The target is the toxin RelE: MSDAPTDSPAPYRVEVASPARRDLQRLPSRIVHAVIEFISGPLAGNPHRLSKPLRNDLAGLHSARRGDYRVLLRIDDPNHTIVVVRIDHRAHAYRT

The starting binder is a nanobody: EVQLVESGGGLVQAGGSLRLSCVASGITFSNAAMAWYRQPPGNERDWVATILADMEFYADSVKGRFTVSRDNAKNTLYLQMNSLEPEDTATYYCWDRGRDIWGQGTLVTVSS

Predicted starting complex, target first:
């Protein structure tokens, strides 16, 4: 059981775009579980702190890294929503 | 305050079915990540299923037998458990991942 401080911002809502849905379907269940926990917990809690804006062809998107995971997302602040567009897991790329 | 309350547990024979409910107060579920975990007697809490947006994910041990769903109008998360086995005996918890809030659990006992 955890206590969220009263100062913590509300977590962002999470949407998953079609490419990321396909990415998740290719990953083993344990990896999917770990990725979902990262996205739904820390990343959704403060996406601006835990991601970096991208440039050039990827402007408007952000990249978040956690160990072997890389999550590409769009942050929609007016709707308090993150949209996950791609998920990479280098340690298991061979096992697609 | 946000609270989660599980219900629907009980005693069931192997091969039977149960549907668990988790009612939330103080939040709206819409697109929130919600999960079911279970803790078998004397063991650690194990992941069972997660619903994120309209996507469903399952632990290998329950795939094909359990279905997670939610009804946003009723602010309720469900776990439909079919073809129950004695190994499914556990206290089942729902979890709001984004707020890191757990319910108090509902006991499921599957007899052989």
């Amino acid at each position: 059981m955890s206590d969220a401080p009263t100062d913590s911002p509300a977590p962002y809502r999470v949407e998953v775009a079609s490419p990321a849905r396909r990415d998740l379907q290719r990953l083993p269940s344990r990896i999917v579980h770990a990725v979902i926990e990262f996205i739904s917990g820390p990343l959704a809690g403060n996406p601006h702190r835990l991601s970096k804006p991208l440039r050039n062809d990827l402007a408007g998107l952000h990249s978040a890294r956690r160990g072997d995971y890389r999550v590409l997302l769009r942050i929609d602040d007016p709707n308090h929503t993150i949209v996950v567009v791609r998920i990479d897991h280098r340690a298991h790329a061979y096992r697609t | 305050e946000v609270q989660l309350v599980e219900s629907g547990g009980g005693l069931v024979q192997a091969g039977g079915s149960l549907r668990l409910s988790c009612v939330a107060s103080g939040i709206t579920f819409s697109n929130a990540a919600m999960a079911w975990y279970r803790q078998p007697p004397g063991n650690e809490r194990d992941w069972v299923a997660t619903i994120l947006a309209d996507m469903e994910f399952y632990a290998d041990s329950v795939k094909g037998r359990f279905t997670v769903s939610r009804d946003n109008a009723k602010n309720t998360l469900y776990l439909q458990m079919n073809s129950l086995e004695p190994e499914d005996t556990a206290t089942y918890y729902c979890w709001d991942r984004g707020r890191d809030i757990w319910g108090q659990g509902t006991l499921v006992t599957v007899s052989s």

The site on RelE combines strand residues V14 and V16 with a helical surface bearing hydrophobic L24, V32 and I36 and polar R21, H33, E37 and S40. Both chains are numbered sequentially, without an antibody scheme. All structures and binding outcomes here are computed predictions, not laboratory measurements. Each candidate modifies the running best, initially the starting nanobody.

## Candidate 1

After swapping R to K at position 99 and D to H at position 100, the binder is predicted to bind as before. In CDR3, lysine gives up arginine's contact with RelE's P11, while position 100 holds no steady contact either way. Neither swap is kept.

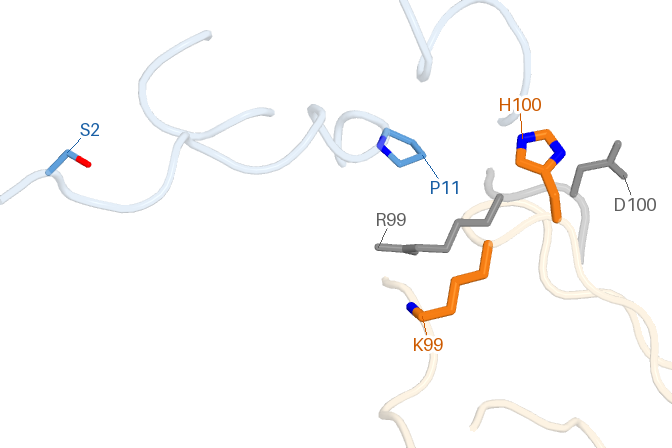
R to K at position 99 and D to H at position 100, with old side chains gray, new ones orange, and RelE's S2 and P11 blue. Here and below, any dashes link polar atoms that lie close in one sampled model; the discussion ignores those that don't recur across predictions.

## Candidate 2

Put simply, F to L at position 57 is predicted to make the binder stick less tightly. The CDR2 phenylalanine spans RelE's L24, V32 and I36. The smaller leucine misses L24, probably leaving this hydrophobic patch less well covered. Phenylalanine stays.

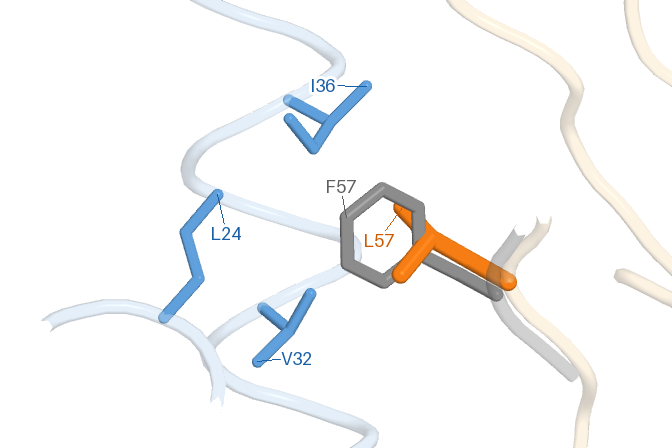
F to L at position 57, with RelE's L24, V32 and I36.

## Candidate 3

Swapping S to G at position 30 and Y to Q at position 58 is modelled as binding-neutral. The original residues only graze RelE's R13 and S29, respectively, so there seems little to lose. The running best stands.

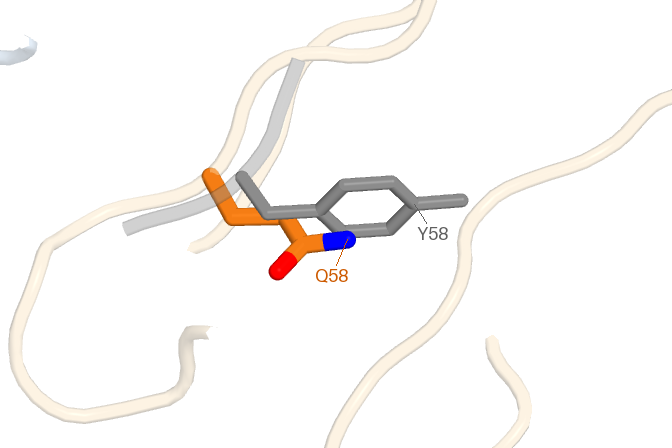
Y to Q at position 58, with no RelE residue near enough to draw.

## Candidate 4

G to T at position 98 leaves predicted binding level with the running best. Threonine settles against RelE's P11 while the binder's R99 leaves it, apparently an even trade within CDR3. Glycine stays.

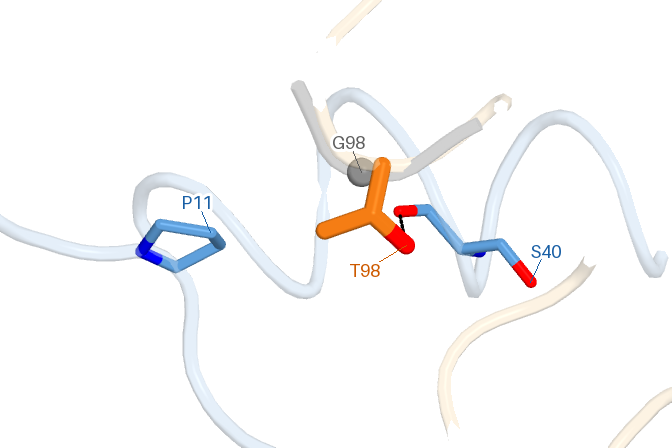
G to T at position 98, with RelE's P11 and S40.

## Candidate 5

After swapping M to L at position 55 and R to A at position 99, the binder is expected to bind more loosely. Flexible methionine in CDR2 reaches RelE's V16, R21 and L24, whereas branched leucine reaches only R21. Alanine loses RelE's P11, but that loss is tolerated in candidate 1, making position 55 the likelier, though unproven, cause. Both swaps are dropped.

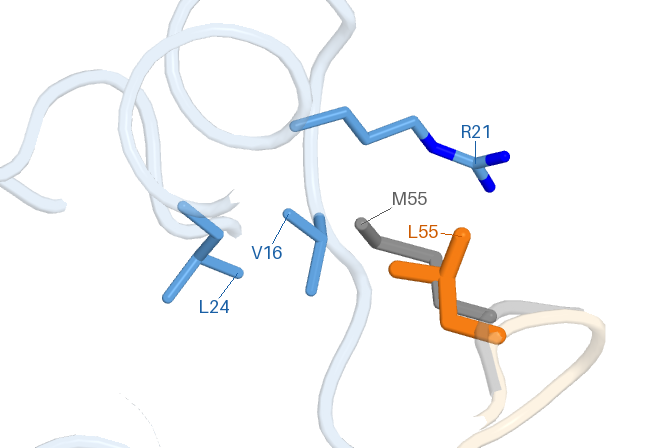
M to L at position 55, with RelE's V16, R21 and L24.

## Candidate 6

Together, A to S at position 32 and A to Q at position 53 are predicted to make the binder stick more tightly. Alanine's side chain cannot form hydrogen bonds. Serine in CDR1 now makes one to RelE's backbone at S40, while glutamine in CDR2 bonds to the backbone of RelE's V16 and rests against E15. Either or both may help, and both enter the running best.

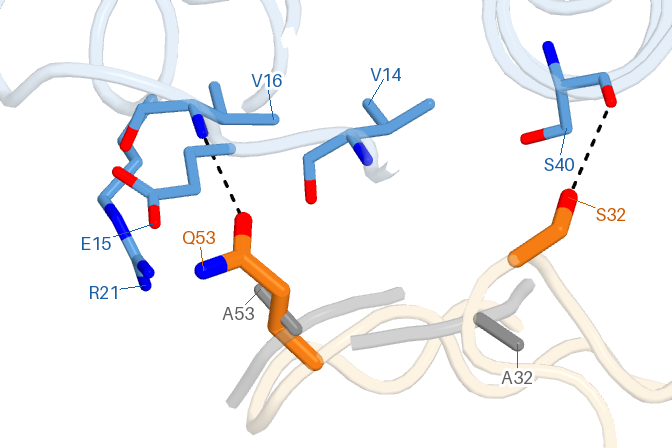
A to S at position 32 and A to Q at position 53, with RelE's E15, V16 and S40.

## Candidate 7

Swapping M to W at position 55 and F to M at position 57 is a large predicted loss for binding. The original pair covers the hydrophobic surface around RelE's L24. Redistributing their bulk may spoil that fit, but the candidate cannot be placed reliably on RelE, so its contacts are unknown. It is discarded.

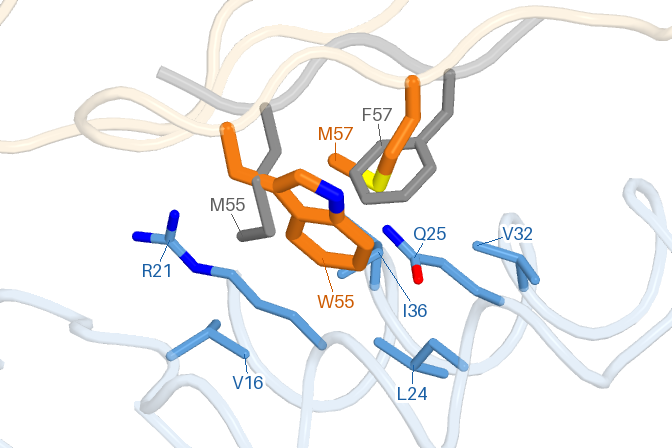
M to W at position 55 and F to M at position 57, with RelE's V16, L24 and I36.

## Candidate 8

D to S at position 100 raises predicted binding above the running best. Neither residue steadily touches RelE, so the effect of removing this negative charge appears indirect. The binder's T50 now meets RelE's I36, and its Q53 and W95 gain hydrogen bonds to RelE's E15 and E37, although its R97 loses one to the E37 backbone. Serine is carried forward.

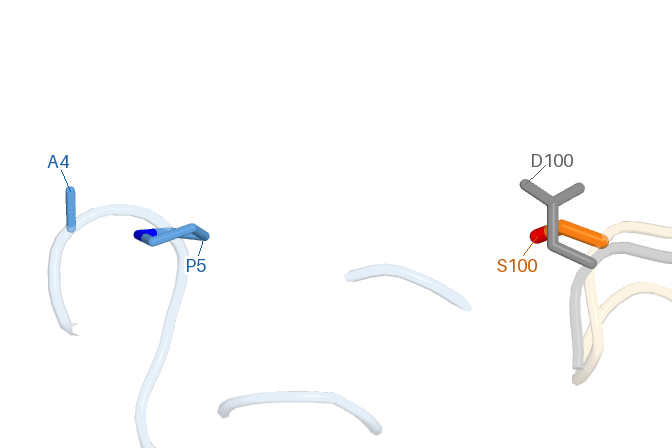
D to S at position 100, with RelE's A4 and P5.

## Candidate 9

After swapping F to L at position 57 in this updated background, the binder is predicted to bind more loosely. Leucine again falls short of RelE's L24, and the binder's T50 and L52 lose contact with RelE's I36. Thinner hydrophobic coverage is a plausible cause, and the swap is not kept.

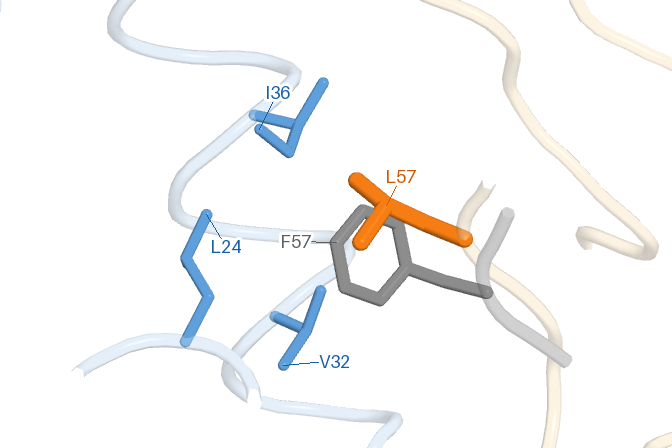
F to L at position 57, beside RelE's L24, V32 and I36.

## Candidate 10

With N to H at position 31 and L to M at position 52, the binder is expected to stick just as before. Histidine trades a hydrogen bond to RelE's V14 backbone for one to R13. Leucine here touches only RelE's I36, while methionine adds V14, V16 and I39. The binder's Q53 loses its bond to RelE's E15, so gains and losses may cancel. Neither swap is kept.

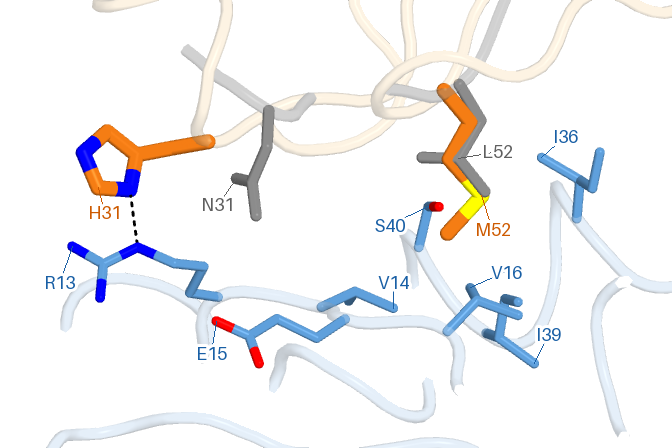
N to H at position 31 and L to M at position 52, with RelE's R13, V14, V16, I36 and I39.

## Candidate 11

Swapping D to N at position 54 and R to K at position 97 is a large loss for predicted binding. Neutral asparagine reduces the salt bridge with RelE's R21 to a hydrogen bond. Lysine keeps the bridge to RelE's E37 but lacks arginine's broad guanidinium group and no longer touches G41. Either seemingly conservative swap could be responsible, and both are dropped.

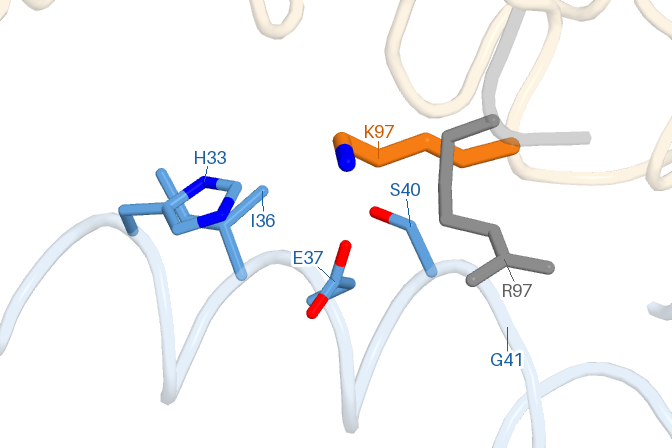
R to K at position 97, with RelE's E37, S40 and G41.

## Candidate 12

N to L at position 31 with L to G at position 52 puts predicted binding far below the running best. The swaps remove the amide bonded to RelE's V14 backbone and the side chain resting on its I36. Glycine may leave a cavity, but no dependable bound arrangement emerges to check this. The running best stands.

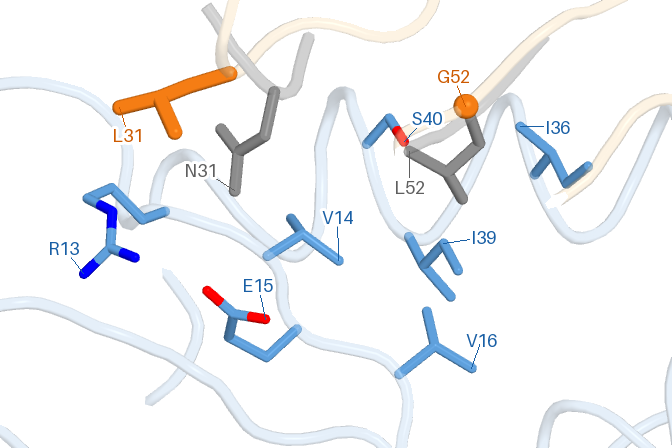
N to L at position 31 and L to G at position 52, overlaid on the earlier pose, with RelE's V14 and I36.

## Candidate 13

After swapping L to W at position 52 and F to L at position 57, the binder is predicted to bind more tightly. Tryptophan's broad ring extends beyond RelE's I36 to V14, V16, I39 and S40, bridging strand and helix. Leucine again loses RelE's L24 but now meets H33. The binder also gains hydrogen bonds to RelE's S40 and a salt bridge to its R30. Since the position 57 swap alone is unfavorable, tryptophan plausibly outweighs or accommodates it. Both are carried forward.

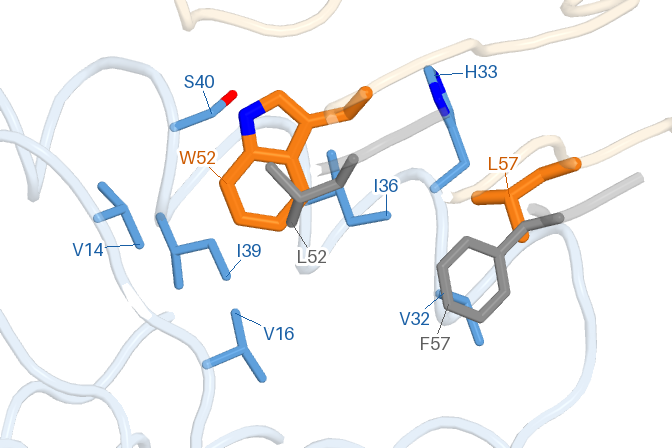
L to W at position 52 and F to L at position 57, with RelE's V14, V16, V32, H33, I36, I39 and S40.

## Candidate 14

Together, D to E at position 54 and R to Q at position 97 are predicted to make the binder stick far less tightly. Glutamate keeps the charge yet loses RelE's R21, suggesting that length matters too. Neutral glutamine bonds to the backbone of RelE's E37 but cannot form arginine's salt bridge. Neither swap is kept.

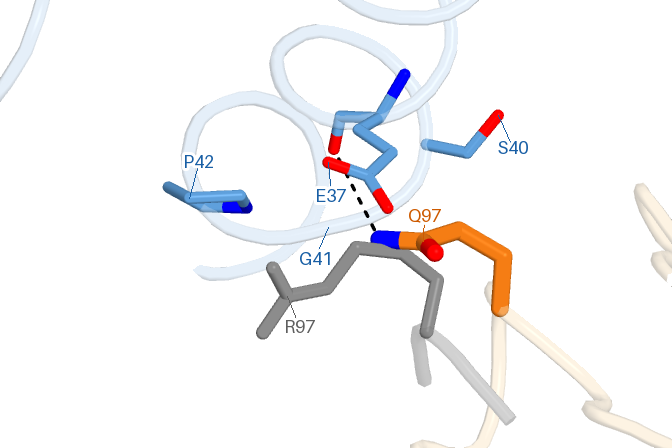
R to Q at position 97, with RelE's E37, S40 and G41.

## Candidate 15

Swapping S to D at position 32 and R to L at position 97 is a large computed loss for binding. Aspartate loses serine's hydrogen bond to RelE's S40, while leucine lies against RelE's I36 and E37 without pairing with the acid. Both swaps make the binder more negative, which may suit this region poorly. Both are dropped.

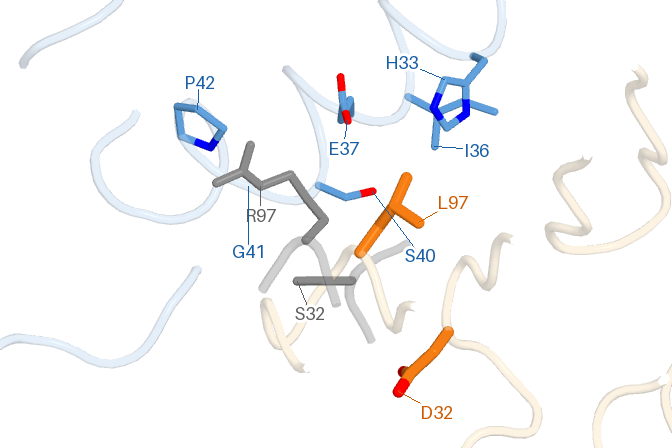
S to D at position 32 and R to L at position 97, with RelE's I36, E37 and S40.

## Candidate 16

A to T at position 35 lowers predicted binding relative to the running best. Alanine skims RelE's H33, and threonine adds only a glancing contact with E37. The links to RelE's S40 and R30 disappear, suggesting that the branched side chain nudges the binder out of place. Alanine stays.

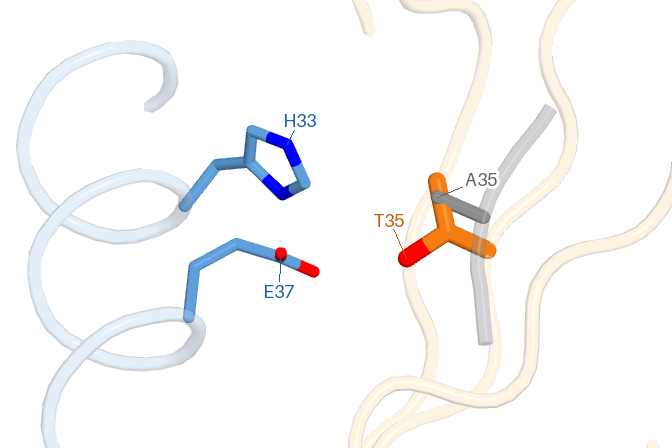
A to T at position 35, with RelE's H33 and E37.

## Candidate 17

After swapping N to G at position 31 and A to V at position 33, the binder is expected to bind much more loosely. Position 31 has no lasting contact before or after. Valine reaches RelE's I36, but binder positions 32 and 33 lose their hydrogen bonds to RelE's S40. Valine's bulk or glycine's flexibility may disturb CDR1, and neither is kept.

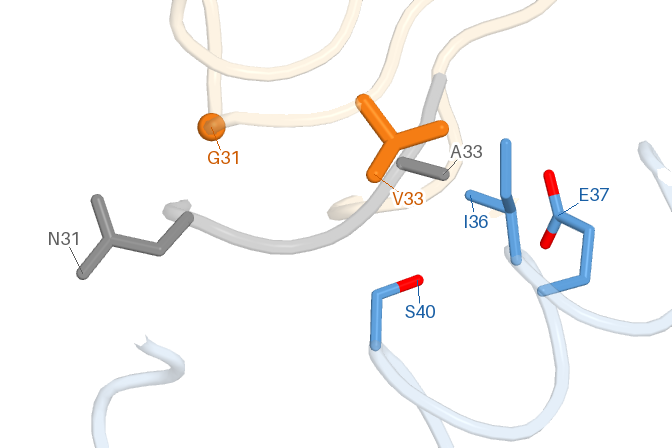
N to G at position 31 and A to V at position 33, with RelE's I36, E37 and S40.

## What RelE wants from a binder

Candidate 13 is the best overall, with a confidently modelled interface and far better predicted binding than the start: EVQLVESGGGLVQAGGSLRLSCVASGITFSNSAMAWYRQPPGNERDWVATIWQDMELYADSVKGRFTVSRDNAKNTLYLQMNSLEPEDTATYYCWDRGRSIWGQGTLVTVSS

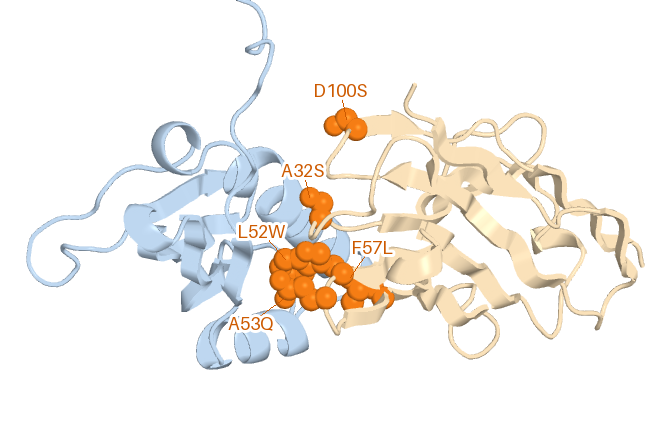
The final complex, with RelE pale blue, the binder pale orange, and side chains that differ from the start as orange spheres.

This binder carries the new residues S32, W52, Q53, L57 and S100. The predictions favor a large hydrophobic side chain at binder position 52, spanning RelE's strand and helix, with polar groups at 32 and 53 bonding to the target's backbone. They favor keeping aspartate at 54 and arginine at 97, opposite RelE's R21 and E37, although neither is tested alone. Serine is preferred to aspartate at 100, apparently indirectly. The binder's Y37, W47 and W95 also engage RelE's H33 or E37, but are never varied.

The predictions argue against glycine at 52, leucine or tryptophan at 55, and valine at 33, each seen only alongside another swap. They also disfavor threonine at 35, and leucine at 57 unless tryptophan occupies 52.